User: What surface does this nanobody cover on its target, a recombinase family protein from Bacillaceae?

Target: MVVIGYVRVNTLGQELELQVEKLNEYGCEKIFTEKQGGAKSEREELARALDSLREGDKLVIYKRDRLSRSTFELHKIEKELQERGIGLVFIKEQIDFTTTAGKLMLTMPGVLQNLKGT

Starting nanobody: QVQLQESGGGLVQAGDSLRLSCAASGRTSVINSMGWFRQAPGKEREFVAGIRLKDGSTHYADFVKGRFTISRDNVKNTVYLQMNSLKPEDTAVYYCAALLSTNPVSNEENLHYWGQGTQVTVSS

This is the structural model for those sequences.
């Protein structure tokens, strides 16, 4: 099992440092960092992080909106990782889709929508 | 904030050795890798060597060919670049970088902390 962190920020500074600190405290072994609004290929580092994950691994993100601000995209990624047997954790929201409670959240309309504004 | 202080650059003859040092200060707990980049006049900044601070694993650019060795002292928050068998083509400004990514070869330069650079000049 590999624990992988992903960070997306606008700029170098306190926001990046906080996210990395929380990912390190969680025990992430690899951390991918990405600048929001990067030039060439949108979300190249996210794609690399997702490609590096295997069944039994865990993806850890500080907050859901650091993964995406699109409800559609969030749902797509969350379901894809569940189907691949990959754990997903959001530290700030205290969501862990490896737990029974977390898995139920994926099947319950409206529960994850109530978190999108946090 | 992370601050980086480089030292050890200078003028040497081909075949000589130099040892570069880079001390990190400030919020060093967020640094996951450190490395060295270089920039010769008229060229883009390029990766030289990097080290992952947690496990000490190292990565080198192909042009290094065993001549340079990166090492660390986690107690001092310092990394070193031992440069042996220097060639005139190694002449450049050498920059220390501190990365919050665990990938020491990352090219996300806007997400690196950078030192001011130290000049290395190798004459024939």
């Amino acid at each position: 099992m590999v624990v992988i962190g992903y960070v997306r920020v606008n700029t170098l500074g306190q926001e990046l440092e906080l996210q990395v600190e929380k990912l390190n405290e969680y025990g992430c072994e690899k951390i991918f960092t990405e600048k929001q609004g990067g030039a060439k290929s949108e979300r190249e580092e996210l794609a690399r992080a997702l490609d590096s994950l295997r069944e039994g691994d865990k993806l850890v993100i500080y907050k859901r909106d650091r993964l995406s601000r699109s409800t559609f995209e969030l749902h797509k990624i969350e379901k894809e990782l569940q189907e691949r047997g990959i754990g997903l954790v959001f530290i700030k929201e205290q969501i862990d889709f490896t737990t029974t409670a977390g898995k139920l959240m994926l099947t319950m309309p409206g529960v994850l929508q109530n978190l999108k504004g946090t | 904030q992370v601050q980086l202080q480089e030292s050890g650059g200078g003028l040497v003859q081909a075949g000589d050795s130099l040892r570069l040092s880079c001390a990190a200060s400030g919020r060093t707990s967020v640094i996951n890798s450190m490395g060295w980049f270089r920039q010769a006049p008229g060229k883009e900044r390029e990766f030289v060597a990097g080290i992952r601070l947690k496990d000490g694993s190292t990565h080198y650019a192909d042009f290094v060919k065993g001549r340079f060795t990166i090492s660390r002292d986690n107690v001092k928050n310092t990394v070193y670049l031992q440069m042996n068998s220097l060639k005139p083509e190694d002449t450049a400004v050498y920059y220390c970088a501190a990365l919050l990514s665990t990938n020491p070869v990352s090219n996300e330069e806007n997400l690196h902390y950078w030192g001011q650079g130290t000049q290395v000049t190798v004459s024939s």

Reply: It covers a helix face bearing target L16, E17, V20, E21 and N24, the strand from K30 to T33, and nearby L12, E34 and K35. The binder's CDR1 loop meets the helix, where its R27 forms salt bridges with E17 and E21, while CDR3 spans helix and strand. Numbering runs sequentially along each chain, without an antibody scheme. All structures and binding effects here are computed, and none has been tested experimentally.

User: Describe the change in predicted affinity from the binder substitution L100I.

Reply: Predicted affinity falls. Binder L100 rests against target L16, E17 and V20, and with isoleucine the complex cannot be modeled reliably. Isoleucine is just as hydrophobic but branches closer to the backbone, so shape probably matters here. The starting sequence remains the working design.

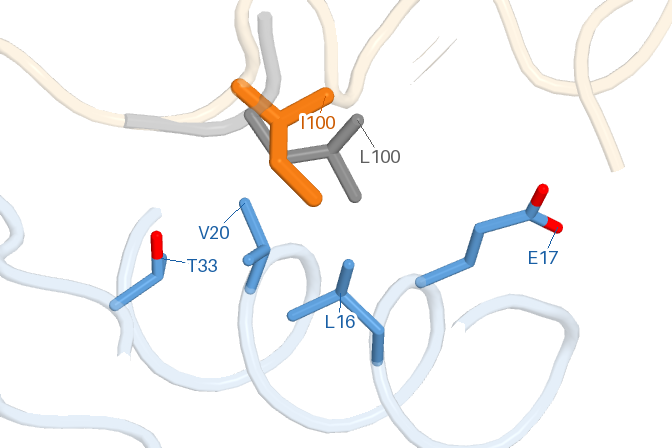
L100I beside target L16, E17, V20 and T33, with the old side chain in gray, the new one in orange and target residues in blue. These views use one predicted model apiece and draw its polar contacts as dashes; the text follows the consensus of the predictions, so the two can differ.

User: Is V30H/Y113R expected to enhance or reduce affinity?

Reply: It is expected to reduce it, so neither substitution stays. Binder V30 touches target E17, while binder Y113 hydrogen-bonds to E17 and leans on target L12. Arginine might seem a natural partner for glutamate, but no dependable pose emerges, and the two effects cannot be separated.

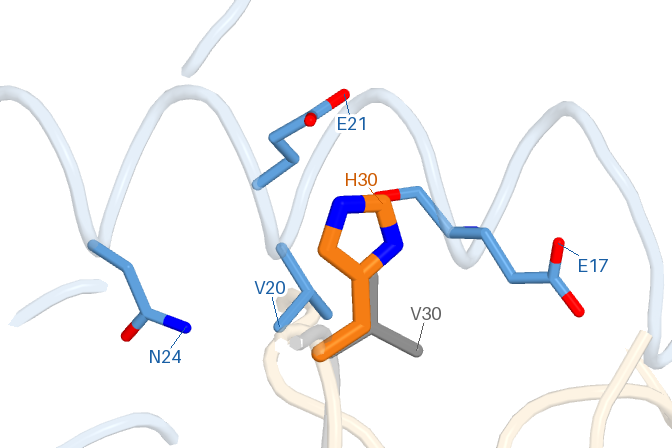
V30H, laid onto the earlier design's pose, near target E17, V20, E21 and N24.

User: Is Y113W worth synthesizing if I want tighter binding?

Reply: No, it is predicted to bind worse, and its placement is uncertain. Tryptophan keeps an aromatic ring but is bulkier and lacks the hydroxyl, which may cost the hydrogen bond to target E17. Tyrosine stays.

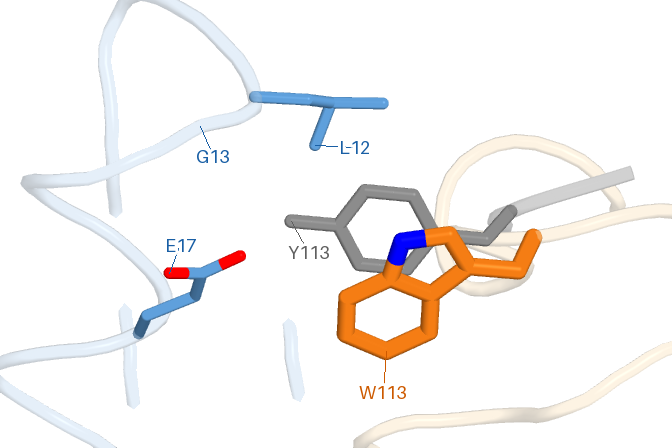
Y113W near target L12, G13 and E17.

User: Describe how S101G binds compared with the working design.

Reply: It is predicted to bind more tightly and becomes the working design. Binder S101 hydrogen-bonds to the backbone of target I31 and touches T33, whereas glycine only grazes them. The gains lie elsewhere: binder V30 settles against target V20 and E21, and the backbone of binder V2 bonds to E17. Binder E108 also leaves the like-charged target E45, though binder N32 loses its bond to N24 and binder T102 its packing on I31. Glycine's flexibility may let the nanobody reseat itself.

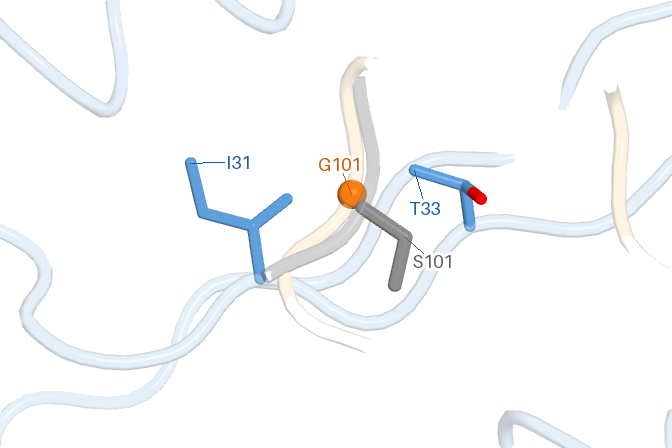
S101G beside target I31 and T33.

User: Does G101S/N103Q enhance binding?

Reply: No, predicted binding drops sharply, and the working design stands. The restored serine lies against target F32 and T33, while binder position 103 trades a hydrogen bond to target E45 for contact with F32. Losing that bond may contribute, but this design cannot show which substitution is responsible.

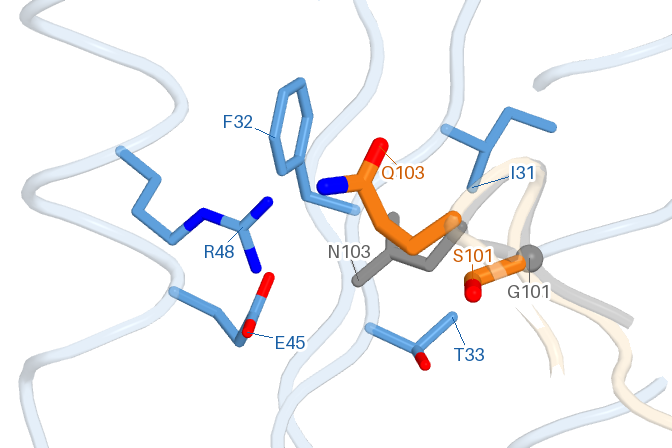
G101S/N103Q with target I31, F32, T33, E45 and R48.

User: Does N103V/L111A do anything to binding at all?

Reply: Yes, it is predicted to weaken it greatly, so both are dropped. Valine cannot reproduce binder N103's hydrogen bond to target E45, and alanine has little of the reach that lets binder L111 touch target L12, E34 and K35. Either loss could matter, but there is no trustworthy pose to inspect.

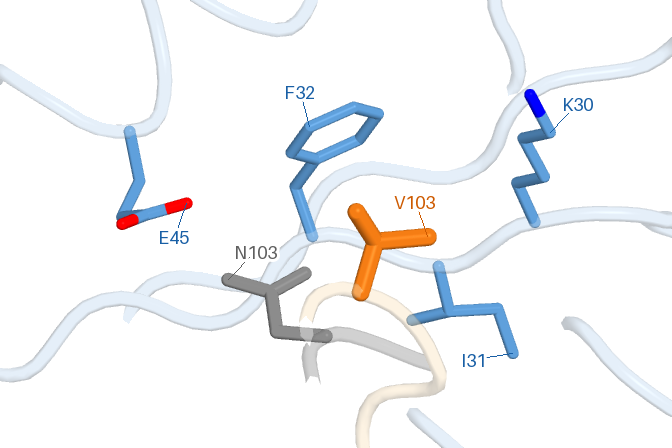
N103V near target K30, I31, F32 and E45.

User: How does predicted affinity change with L111M?

Reply: It rises, and M111 joins G101 in the working design. Leucine's packing against target L12, E34 and K35 gives way to a hydrogen bond from the backbone of binder M111 to K35, and the backbone of binder E109 bonds to K35 too. The unbranched methionine may help by letting the loop shift.

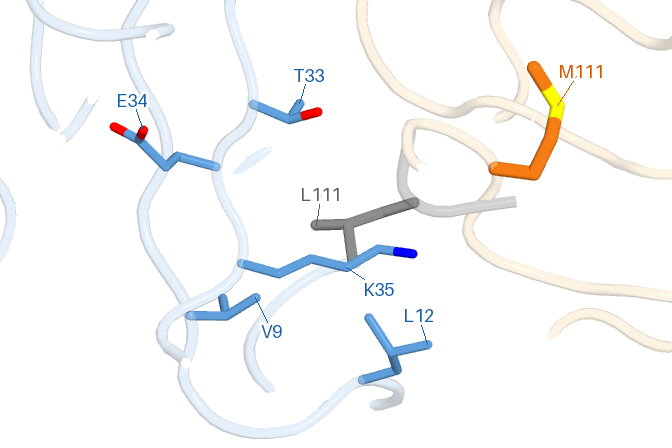
L111M among target V9, L12, T33, E34 and K35.

User: Should I expect N110K/M111L to enhance or reduce affinity?

Reply: Expect a large reduction, leaving the working design as it is. Binder N110 only brushes target K35 and E45, while binder M111 bonds to K35 through its backbone. The new lysine could attract E45 or repel K35, but the modeled complex is too uncertain to tell. Leucine also undoes the previous gain, so lysine cannot take all the blame.

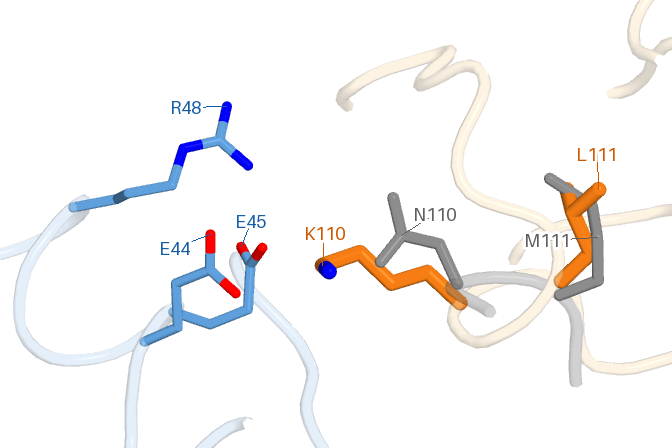
N110K/M111L, with target E44, E45 and R48 drawn.

User: Is G101S/E109V worth making for tighter binding?

Reply: No, it is predicted to bind worse and is set aside. Serine touches target T33, but valine makes no lasting contact, and the backbone bonds from binder positions 109 and 111 to target K35 vanish. Binder N103 also loses the hydrogen bonds it now makes to T33 in the working design. Valine's branching may alter the loop's shape.

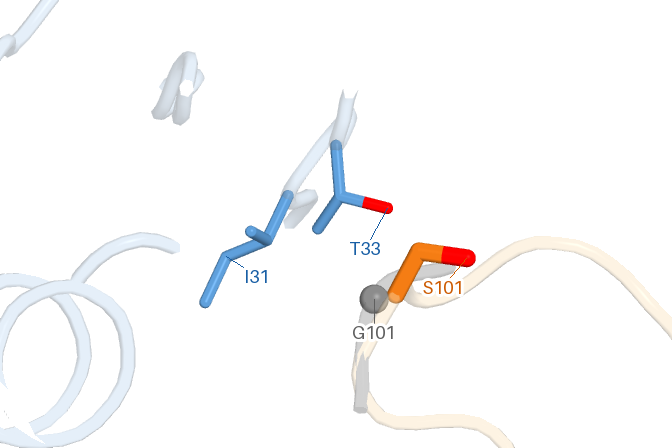
G101S beside target I31 and T33.

User: How does G101S alone compare with the working design?

Reply: Predicted binding is about the same, so glycine stays. Serine again touches target T33, and binder Y113 gains contact with target G13, while binder N103's bonds to T33 and binder E109's bond to K35 disappear. This points to E109V as the cause of the previous decline, at least alongside serine. It also suggests that glycine's advantage depends on the surrounding loop.

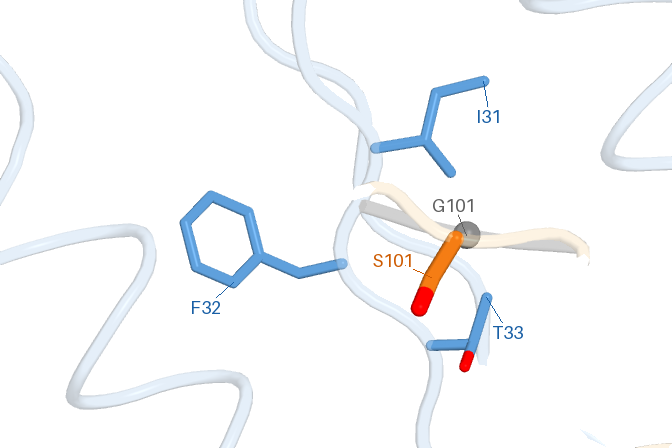
G101S with target I31, F32 and T33.

User: Does P104W enhance binding?

Reply: No, it is predicted to reduce binding greatly, and proline stays. Binder P104 hardly reaches target R48, and tryptophan finds no stable partner. Meanwhile binder N103 loses its bonds to target T33, and binder E109 its bond to K35. Proline's rigid ring probably holds CDR3 in a useful shape.

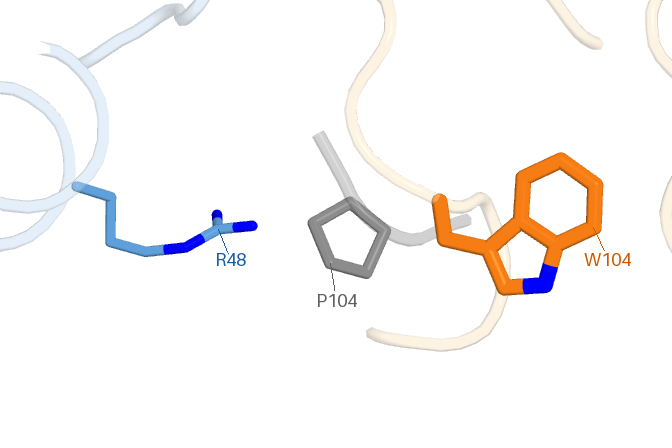
P104W near target R48.

User: Does N103Q/M111Y have any effect on binding?

Reply: Yes, it is predicted to strengthen it, and both enter the working design. Like asparagine, binder Q103 hydrogen-bonds to the backbone and side chain of target T33. The longer glutamine also lies against F32 and E45, though the bond to E45 goes. Binder Y111 has no persistent contact, the backbone bonds to target K35 are lost, and binder H112 gains contact with target L12.

Neither substitution can be credited alone. N103Q also appears in the much weaker design with S101 and L111, so its value may depend on its neighbors.

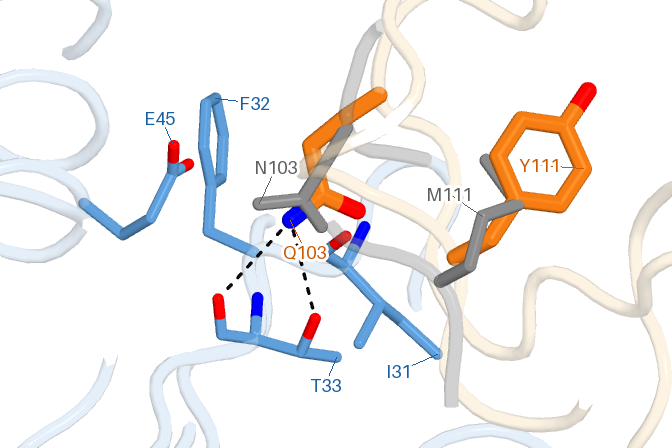
N103Q/M111Y, with target I31, F32, T33 and E45 drawn.

User: What happens to predicted affinity with T102V?

Reply: It falls steeply, so threonine stays. Binder T102 touches target K30 and bonds to the backbone of target I31 through both its own backbone and its hydroxyl. Valine keeps the backbone pairing and touches K30 and F32, but has a methyl in place of that hydroxyl. Other contacts slip too, including binder L100 with target E17 and binder H112 with T33. The hydroxyl probably anchors the loop along the strand.

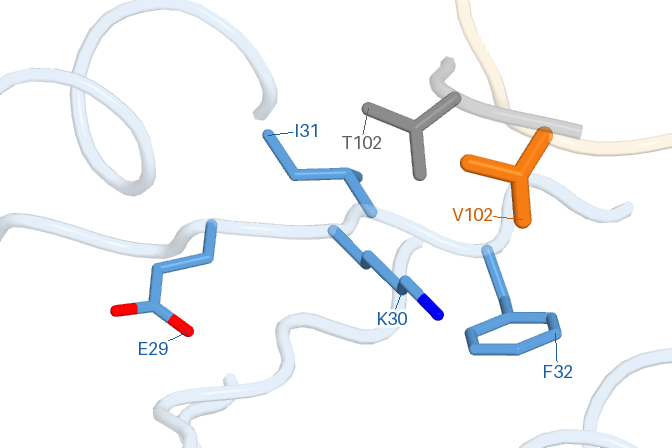
T102V beside target E29, K30, I31 and F32.

User: Is Q103F expected to be enhancing or reducing?

Reply: It is expected to be strongly reducing, and glutamine stays. A ring could in principle stack on target F32, but phenylalanine's side chain cannot hydrogen-bond to target T33 as glutamine's can. That explanation is tentative, because the design has no well-defined pose.

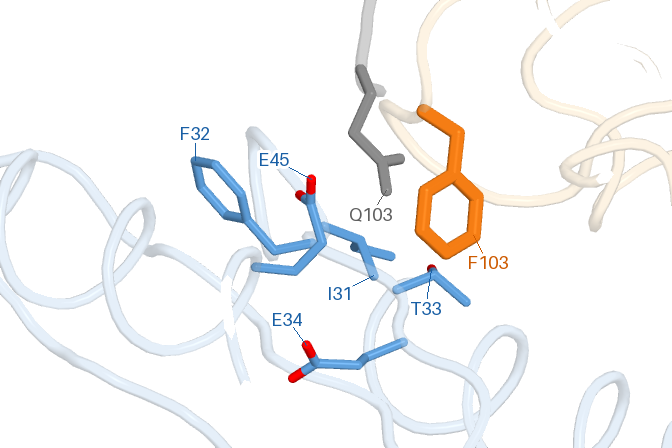
Q103F near target I31, F32, T33, E34 and E45.

User: Would N32Y be worth synthesizing for tighter binding?

Reply: No, it is predicted to bind far worse and is not kept. Binder N32 only skims target V20, whereas tyrosine hydrogen-bonds to N24 and presses against N24 and I31. Binder Y111 and H112 also gain contacts with target K35. However, binder L100 loses its hold on E17 and V20, so the large ring may lever it off the helix.

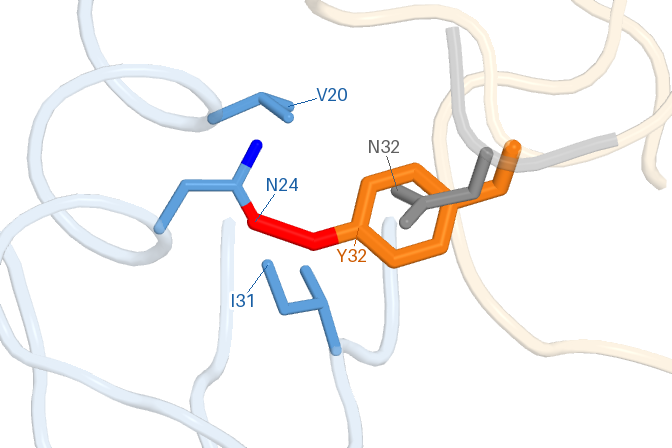
N32Y among target V20, N24 and I31.

User: Which design is best overall?

Reply: The one carrying S101G/N103Q/L111Y relative to the start. It is predicted to bind far better than the starting nanobody, with a confidently modeled interface.

Final nanobody: QVQLQESGGGLVQAGDSLRLSCAASGRTSVINSMGWFRQAPGKEREFVAGIRLKDGSTHYADFVKGRFTISRDNVKNTVYLQMNSLKPEDTAVYYCAALLGTQPVSNEENYHYWGQGTQVTVSS

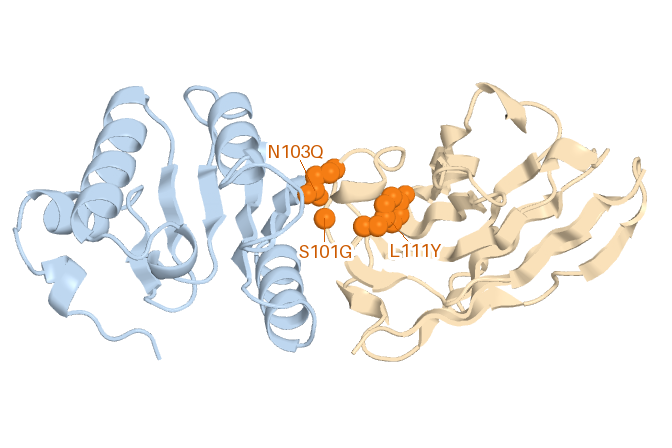
The final complex, with the target in pale blue, the binder in pale orange and side chains that differ from the start as orange spheres.

User: What does this target want from a binder?

Reply: On the helix, the predictions favor leucine at binder position 100 against target L16, E17 and V20, and tyrosine at 113 bonding to E17 and the backbone of G13. Binder V30 adds packing and R27 pairs with target E21, though neither is varied alone.

Along the strand, they favor hydrogen bonding: threonine at binder position 102 for the backbone of target I31, and an amide at 103 for T33, with glutamine favored in combination with Y111. Binder H112 also meets target L12, L16 and T33, while binder E109 and N110 reach K40.

Loop shape appears to matter too, favoring proline at binder position 104 and, depending on context, glycine at 101. The predictions argue against nonpolar replacements at 102, 103 and probably 109, isoleucine at 100, and bulkier rings at 32, 104 or 113, even when a ring adds contacts of its own.